Side-chain changes in a nanobody against a bacterial carrier protein

The target was a carrier domain-containing protein from bacteria. The site lay mostly on its helices, bringing together the start of the chain, a central stretch where a helix runs into a loop, and a segment near the end.

Target sequence: MTQAIKEKVRTFIIENFLFGDTSYDLADTASMIENDIIDSTGVLELVAFIEDQFGIAMADADIVPANLDSLARISAFIAAKAVPVTA

Starting nanobody (VHH): ELQLVESGGGLVQAGGSLTVSCAASGFTLSKYNMGWSRQAPGKERELVAYIFTGGVTDYEDTVKGRFTISRDNAKNTLYLQMNSLKPEDTAMYYCARARPRSLELSYWGQGTQVTVSG

The predicted pose of the binder on its target:
Amino acid sequence: MTQAIKEKVRTFIIENFLFGDTSYDLADTASMIENDIIDSTGVLELVAFIEDQFGIAMADADIVPANLDSLARISAFIAAKAVPVTA
Amino acid sequence: ELQLVESGGGLVQAGGSLTVSCAASGFTLSKYNMGWSRQAPGKERELVAYIFTGGVTDYEDTVKGRFTISRDNAKNTLYLQMNSLKPEDTAMYYCARARPRSLELSYWGQGTQVTVSG
Repeated sequence: MTQAIKEKVRTFIIENFLFGDTSYDLADTASMIENDIIDSTGVLELVAFIEDQFGIAMADADIVPANLDSLARISAFIAAKAVPVTA
Repeated sequence: ELQLVESGGGLVQAGGSLTVSCAASGFTLSKYNMGWSRQAPGKERELVAYIFTGGVTDYEDTVKGRFTISRDNAKNTLYLQMNSLKPEDTAMYYCARARPRSLELSYWGQGTQVTVSG
């Protein structure tokens, strides 16, 4: 689940916030805010992408750096929207 | 009315291949996150393969490289191609649809039995 999500999100970030620069070393845990990769307008674009690509709804409470500020955080957030079968 | 009907299961030799199908009715398959789960006797149901509305796919580690989830939107049908089958793949295979705008699989078909003899 998580690796496929990360790869799709990475592609989106490169194309939309890094101008297609595949040589940029975007580590999974790197803060996008601290590295000036994303701003407030970019967050709205990221939210729309997540909702469209992964078929989920994001509430205002979901739109926080803890969920969105790195590839690792984004992929974990998306994966957590799946309810475990054990429940 | 929402329906998921699996078919294509059967008996297959170890190392063989089999495709199971899930015909969906009452909704447009491509608008929902979809998956295949399986349940072997005495075990809990486990997610095997998942396809997101945008087409991204993901797999349980033990089937990765051997199983392929796909969909045919014109036929409103979900598929699971299973290659290099092993006796431990023996299970009832269930098609599942997520709740609207959710990853949570909550609508299930009746299942199709896949039995791999070694």

Nothing here was measured: every structure and outcome is a computer prediction. Residues are numbered sequentially along each chain, without an antibody numbering scheme.

The starting binder used all three of its binding loops, or CDRs. CDR1 met the backbone of target Phe54 and Gly55, CDR2 spanned the target's first residues and central stretch, and CDR3 reached from around target Ile56 to Val83. Each variant was compared with its parent, the best design up to that point.

1. The first variant combined R101G and S106A in CDR3. Binder Arg101 had formed a salt bridge with target Glu51 and rested against Ile56 and Ala57, while binder Ser106 had no lasting contact. The pair outperformed the starting design in silico and was carried forward. Gly101 gave up the side-chain contacts but kept a backbone hydrogen bond to target Ala57. Binder Ser102 and Leu103 gained hydrogen bonds to the backbone of target Lys81, and binder Glu104 shifted from target Val83 to Pro84. Glycine's flexibility may have let the loop settle differently, although neither change was tested alone.

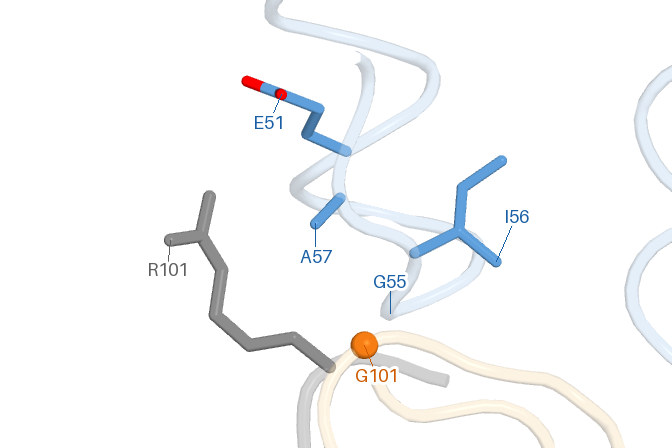
R101G near target Glu51, Gly55, Ile56 and Ala57, with the old side chain in gray, the new residue in orange and the target in blue. In every panel, a dashed line is a polar contact in that particular model; some don't hold up in repeat predictions, and the text doesn't count them.

2. D58E lengthened an acidic side chain in CDR2, where Asp58 had hydrogen-bonded to the backbone of target Met1 and touched both Met1 and Ala4. In silico, this variant underperformed its parent. Glu58 held on to Met1 but lost Ala4. Binder Tyr50 also left Met1, and the hydrogen bonds from binder Ser102 and Leu103 to target Lys81 disappeared. Accommodating the extra carbon probably nudged the whole binder out of position.

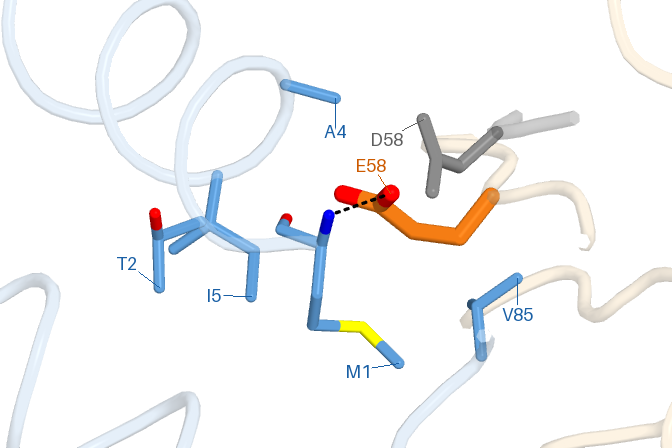
D58E beside target Met1, Thr2, Ala4 and Ile5.

3. L103M replaced a CDR3 leucine that sat among target Ile56, Ile78, Lys81 and Ala82. The methionine version underperformed in silico. It reached the same residues, but without the backbone hydrogen bond to Lys81. Both side chains are hydrophobic, so leucine's branched shape may have been what filled this patch while keeping the backbones aligned.

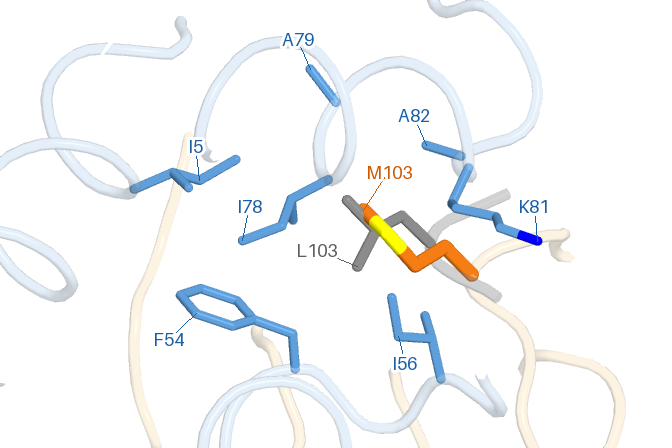
L103M among target Ile56, Ile78, Lys81 and Ala82.

4. E104W put a large aromatic ring into CDR3. Binder Glu104 had lain against target Ala82 and Pro84, with a backbone hydrogen bond to Lys81. The variant underperformed by a wide margin in silico, and the prediction could not place it reliably on the target. Added bulk or lost charge could have been responsible, but there were no dependable contacts to examine.

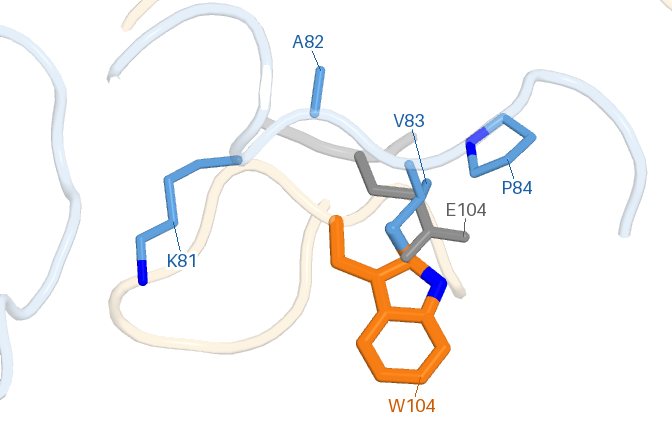
E104W alongside target Lys81, Ala82, Val83 and Pro84.

5. S102T added a methyl group to a CDR3 serine that had hydrogen-bonded to the backbones of target Gly55 and Lys81. This change outperformed the parent in silico and was kept. Thr102 only grazed target Gly55, Ile56 and Lys81, and the hydrogen bonds were gone, so the contacts did not explain the gain. One possibility is that threonine, which branches close to the backbone, restricted the loop to a useful shape.

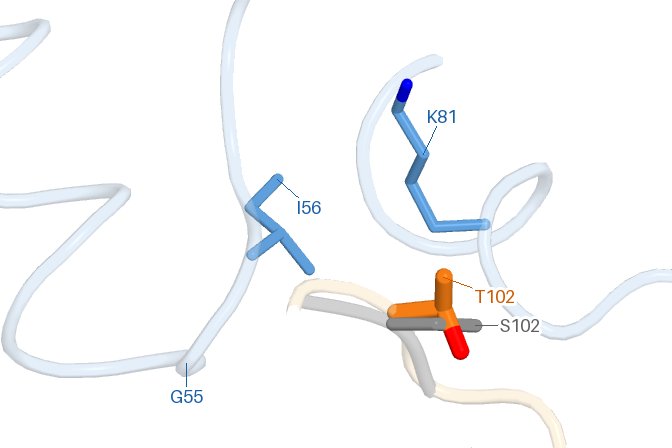
S102T with target Gly55, Ile56 and Lys81.

6. V56M placed a longer hydrophobic side chain in CDR2, where the parent's Val56 touched target Lys8. The result outperformed in silico and became the new parent. Met56 lay against target Ala4, Ile5, Lys8 and Phe54. Its reach across these helical residues probably buried more nonpolar surface. That apparently outweighed the losses nearby: binder Thr53 gave up a hydrogen bond to the backbone of target Gln53, and binder Asp58 no longer packed against target Met1, though their hydrogen bond remained.

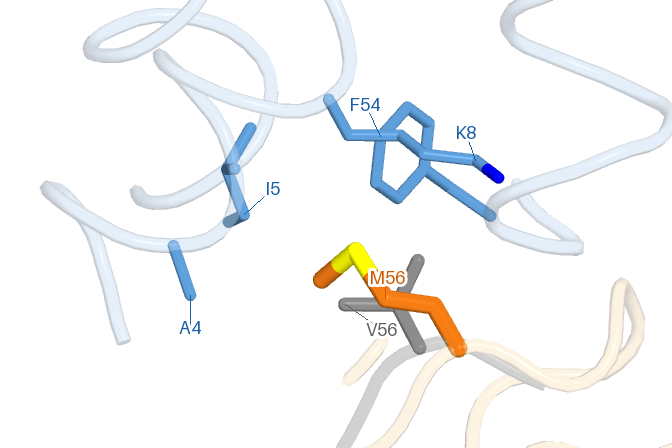
V56M next to target Ala4, Ile5, Lys8 and Phe54.

7. D58L swapped the CDR2 aspartate for a nonpolar residue of similar shape. In this parent, Asp58 hydrogen-bonded to the backbone of target Met1 and touched Ala4. Leucine underperformed heavily in silico. It leaned on Met1, but its side chain could not form the hydrogen bond. Binder Tyr50 and Phe52 both lost Met1, and Phe52 also lost target Ile5, suggesting that the aspartate had held the start of the target chain against these rings.

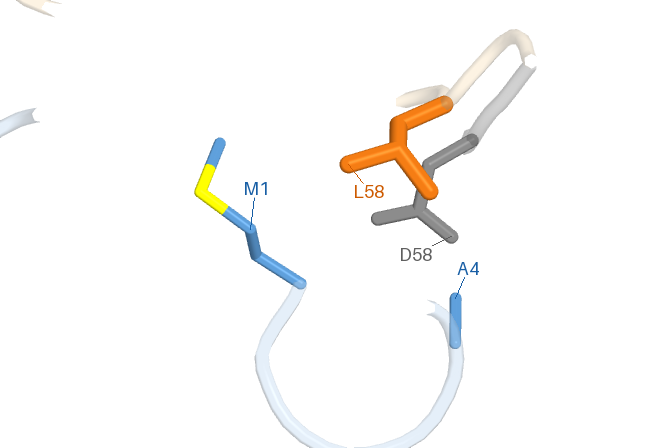
D58L near target Met1 and Ala4.

8. G101N gave a side chain to the CDR3 glycine, whose contact had been a backbone hydrogen bond with target Ala57. The variant roughly matched its parent in silico, and glycine stayed. Asn101 rested against target Ile56 and Ala57 but lacked that hydrogen bond. The gain and loss may have cancelled, and the position evidently did not require glycine.

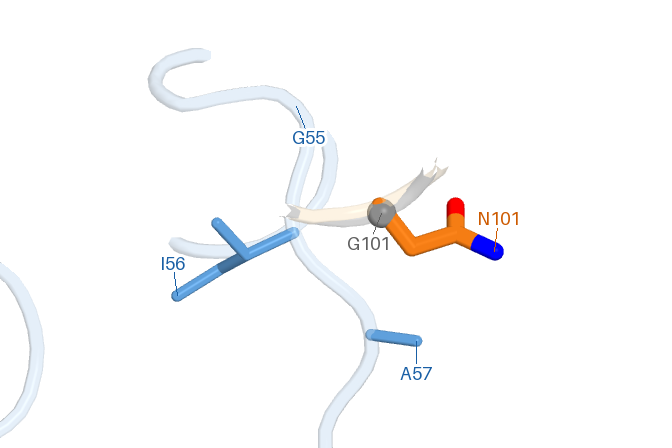
G101N beside target Gly55, Ile56 and Ala57.

9. E104T introduced a short, neutral residue where binder Glu104 met target Lys81, Ala82 and Pro84. In silico, it greatly underperformed the parent. Thr104 hydrogen-bonded to the backbones of target Lys81 and Val83, but the packing against Ala82 and Pro84 was lost. New polar contacts seemed a poor substitute for glutamate's length or charge.

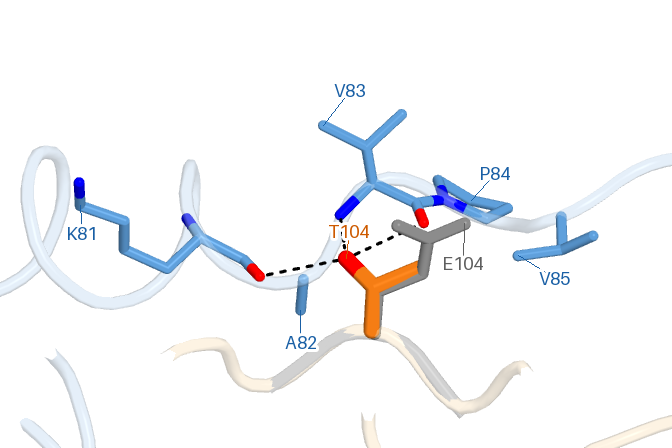
E104T along the target segment from Lys81 to Val85.

10. F52H and D58M were made together in CDR2. Binder Phe52 had nestled against target Met1, Ile5 and Phe54, while binder Asp58 bonded to the Met1 backbone and touched target Ala4. The combination underperformed severely in silico, and no trustworthy arrangement of the complex emerged. One change made a hydrophobic contact more polar and the other removed a negatively charged hydrogen-bond acceptor. Either could have hurt, and their effects could not be separated.

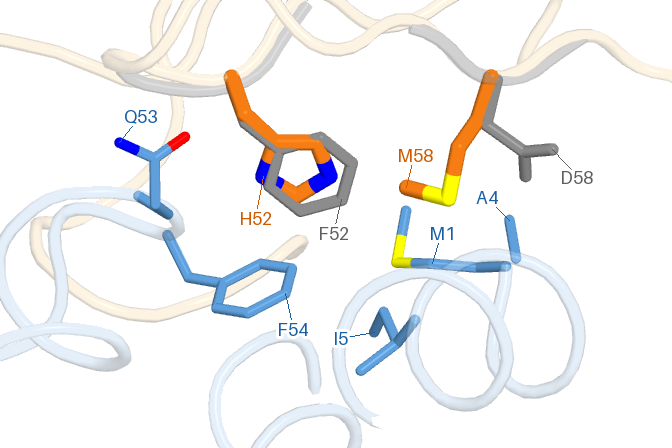
F52H and D58M laid onto the parent's pose, with target Met1, Ala4, Ile5, Gln53 and Phe54.

11. D58K reversed the charge of the binder aspartate that contacted target Met1 and Ala4. Lysine underperformed by a large margin in silico, leaving the binder's position uncertain. A long, positive side chain cannot accept a hydrogen bond as aspartate does, and it might be repelled by the amino terminus of the modelled target chain. Glutamate's milder setback also pointed to a preference for an acid here.

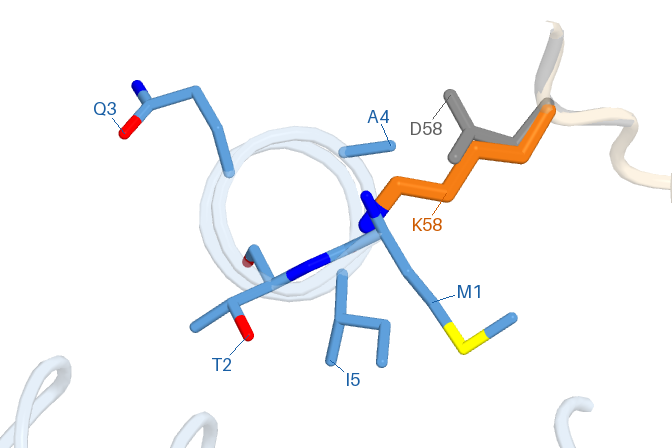
D58K laid onto the parent's pose, near target Met1 through Ile5.

12. L103T put a smaller, polar residue in place of the binder leucine lodged among target Ile56, Ile78, Lys81 and Ala82. This variant sharply underperformed in silico. Thr103 hydrogen-bonded to the backbones of Ile78, Lys81 and Ala82, yet packed only against Ala82. Since methionine had kept the packing and cost less, covering the target's isoleucines probably mattered more than adding hydrogen bonds.

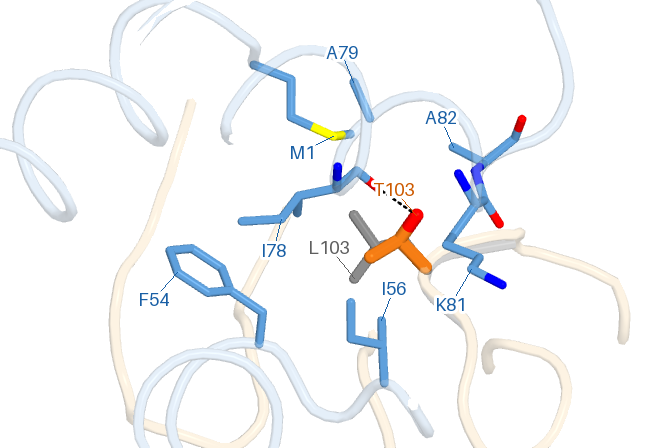
L103T among target Ile56, Ile78, Lys81 and Ala82.

13. F52T removed the CDR2 ring that lay against target Met1, Ile5 and Phe54. The change underperformed drastically in silico, and the prediction settled on no convincing way for the proteins to meet. Threonine was likely too short and too polar to span this hydrophobic cluster.

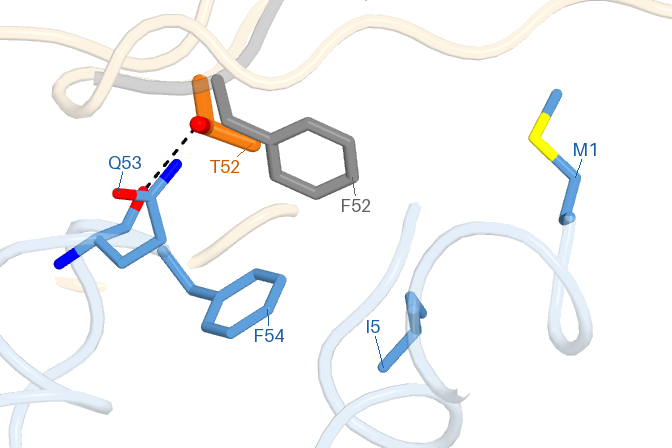
F52T with target Met1, Ile5, Gln53 and Phe54.

14. F52Y added a hydroxyl to the same binder ring, amid target Met1, Ile5 and Phe54. Tyrosine underperformed the parent in silico, though less than threonine had. Tyr52 kept its contact with Phe54 but lost Met1 and Ile5. The ring may have shifted to avoid burying a polar group among nonpolar side chains.

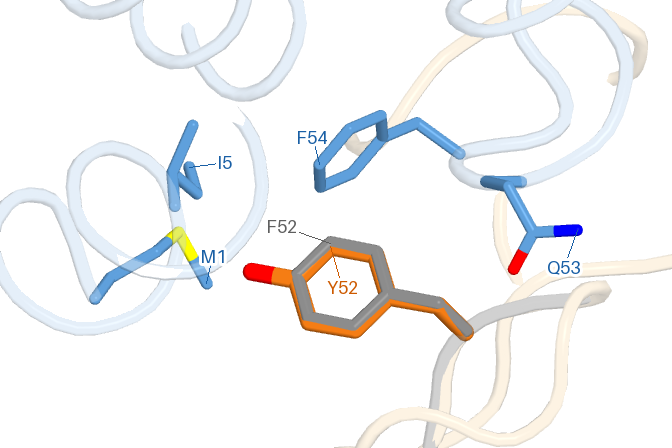
F52Y near target Met1, Ile5, Gln53 and Phe54.

15. F52M in CDR2 was paired with G101N in CDR3. Binder Phe52 had touched target Met1, Ile5 and Phe54, and binder Gly101 had bonded to the backbone of target Ala57. Together the changes strongly underperformed in silico. Met52 reached the same partners as the ring, while Asn101 kept the backbone bond and added packing against target Ile56 and Ala57, so the contacts offered no explanation. Because G101N alone had been about neutral, losing the flat, rigid ring was the likelier cause, although a combined effect remained possible.

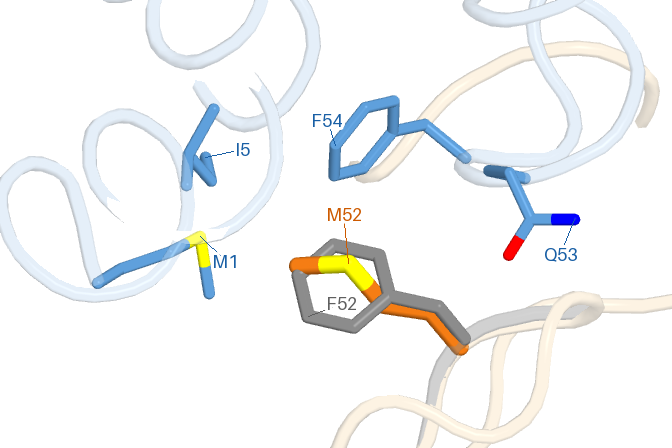
F52M beside target Met1, Ile5, Gln53 and Phe54.

16. N33H changed the CDR1 asparagine that hydrogen-bonded to the backbone of target Phe54. In silico, histidine underperformed by a long way, and no reliable binding geometry was predicted. Histidine can also form hydrogen bonds, but its bulkier ring may not have fitted so close to the target backbone.

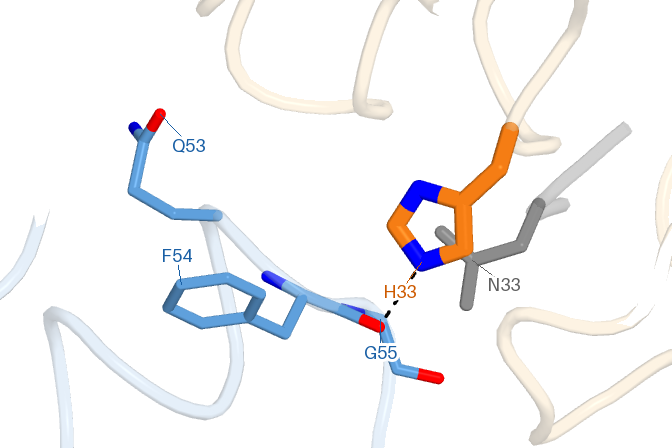
N33H next to target Gln53, Phe54 and Gly55.

17. E104I placed a branched hydrophobic residue where binder Glu104 touched target Ala82 and Pro84 and bonded to the Lys81 backbone. It underperformed the parent substantially in silico. Ile104 lay against target Ala82, Val83 and Pro84, but the backbone bond was lost, so packing alone appeared insufficient. Every replacement tried here removed a negative charge near target Lys81, which hinted at an electrostatic role, although no salt bridge was seen.

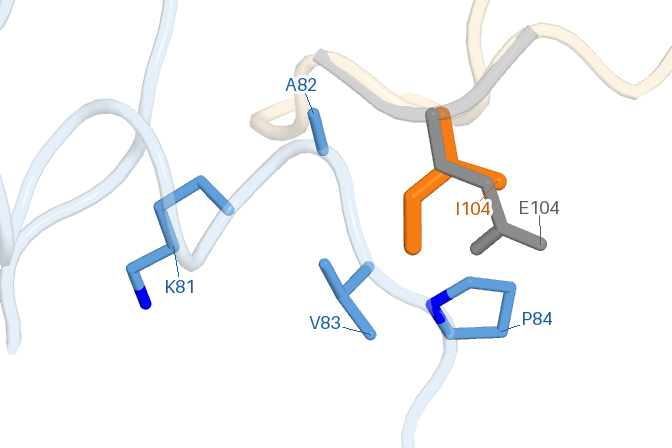
E104I alongside target Lys81, Ala82, Val83 and Pro84.

The best design overall was variant 6, carrying V56M, R101G, S102T and S106A. It far outperformed the starting nanobody in silico, and its interface was predicted with confidence.

Final sequence: ELQLVESGGGLVQAGGSLTVSCAASGFTLSKYNMGWSRQAPGKERELVAYIFTGGMTDYEDTVKGRFTISRDNAKNTLYLQMNSLKPEDTAMYYCARARPGTLELAYWGQGTQVTVSG

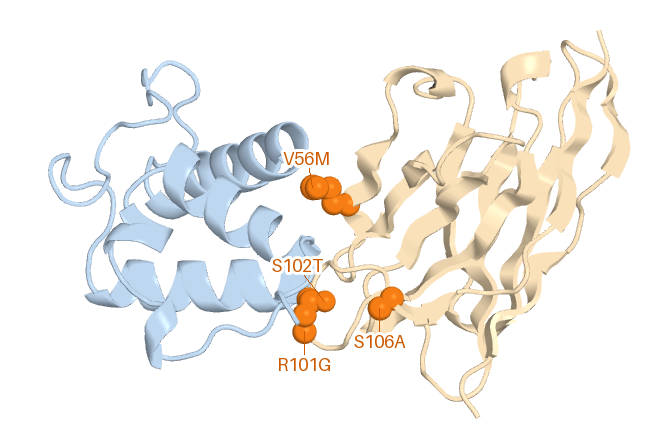
The whole final complex, with the target in pale blue, the binder in pale orange and the side chains that differ from the start as orange spheres.

Against this target, the predictions favored well-shaped hydrophobic side chains surrounded by hydrogen bonds to the target backbone. In CDR2, that meant Phe52 against target Met1, Ile5 and Phe54, the long Met56 reaching target Ala4, Ile5, Lys8 and Phe54, and the short, acidic Asp58 at the Met1 backbone. In CDR1, the small amide of Asn33 was preferred to histidine. Binder Tyr50, Thr53 and Gly54 also made contacts but were never varied.

In CDR3, the predictions favored Leu103 over target Ile56 and Ile78, and Glu104 beside target Lys81, Ala82 and Pro84. Threonine was preferred to serine at binder position 102, and either glycine or asparagine suited 101. The changes to avoid, by the same predictions, were removing the acid at 58 or 104, replacing the plain aromatic ring at 52, and trading hydrophobic packing at 103 for extra hydrogen bonds. Even the conservative D58E, F52Y and L103M were disfavored, so exact shape appeared to matter alongside chemical class.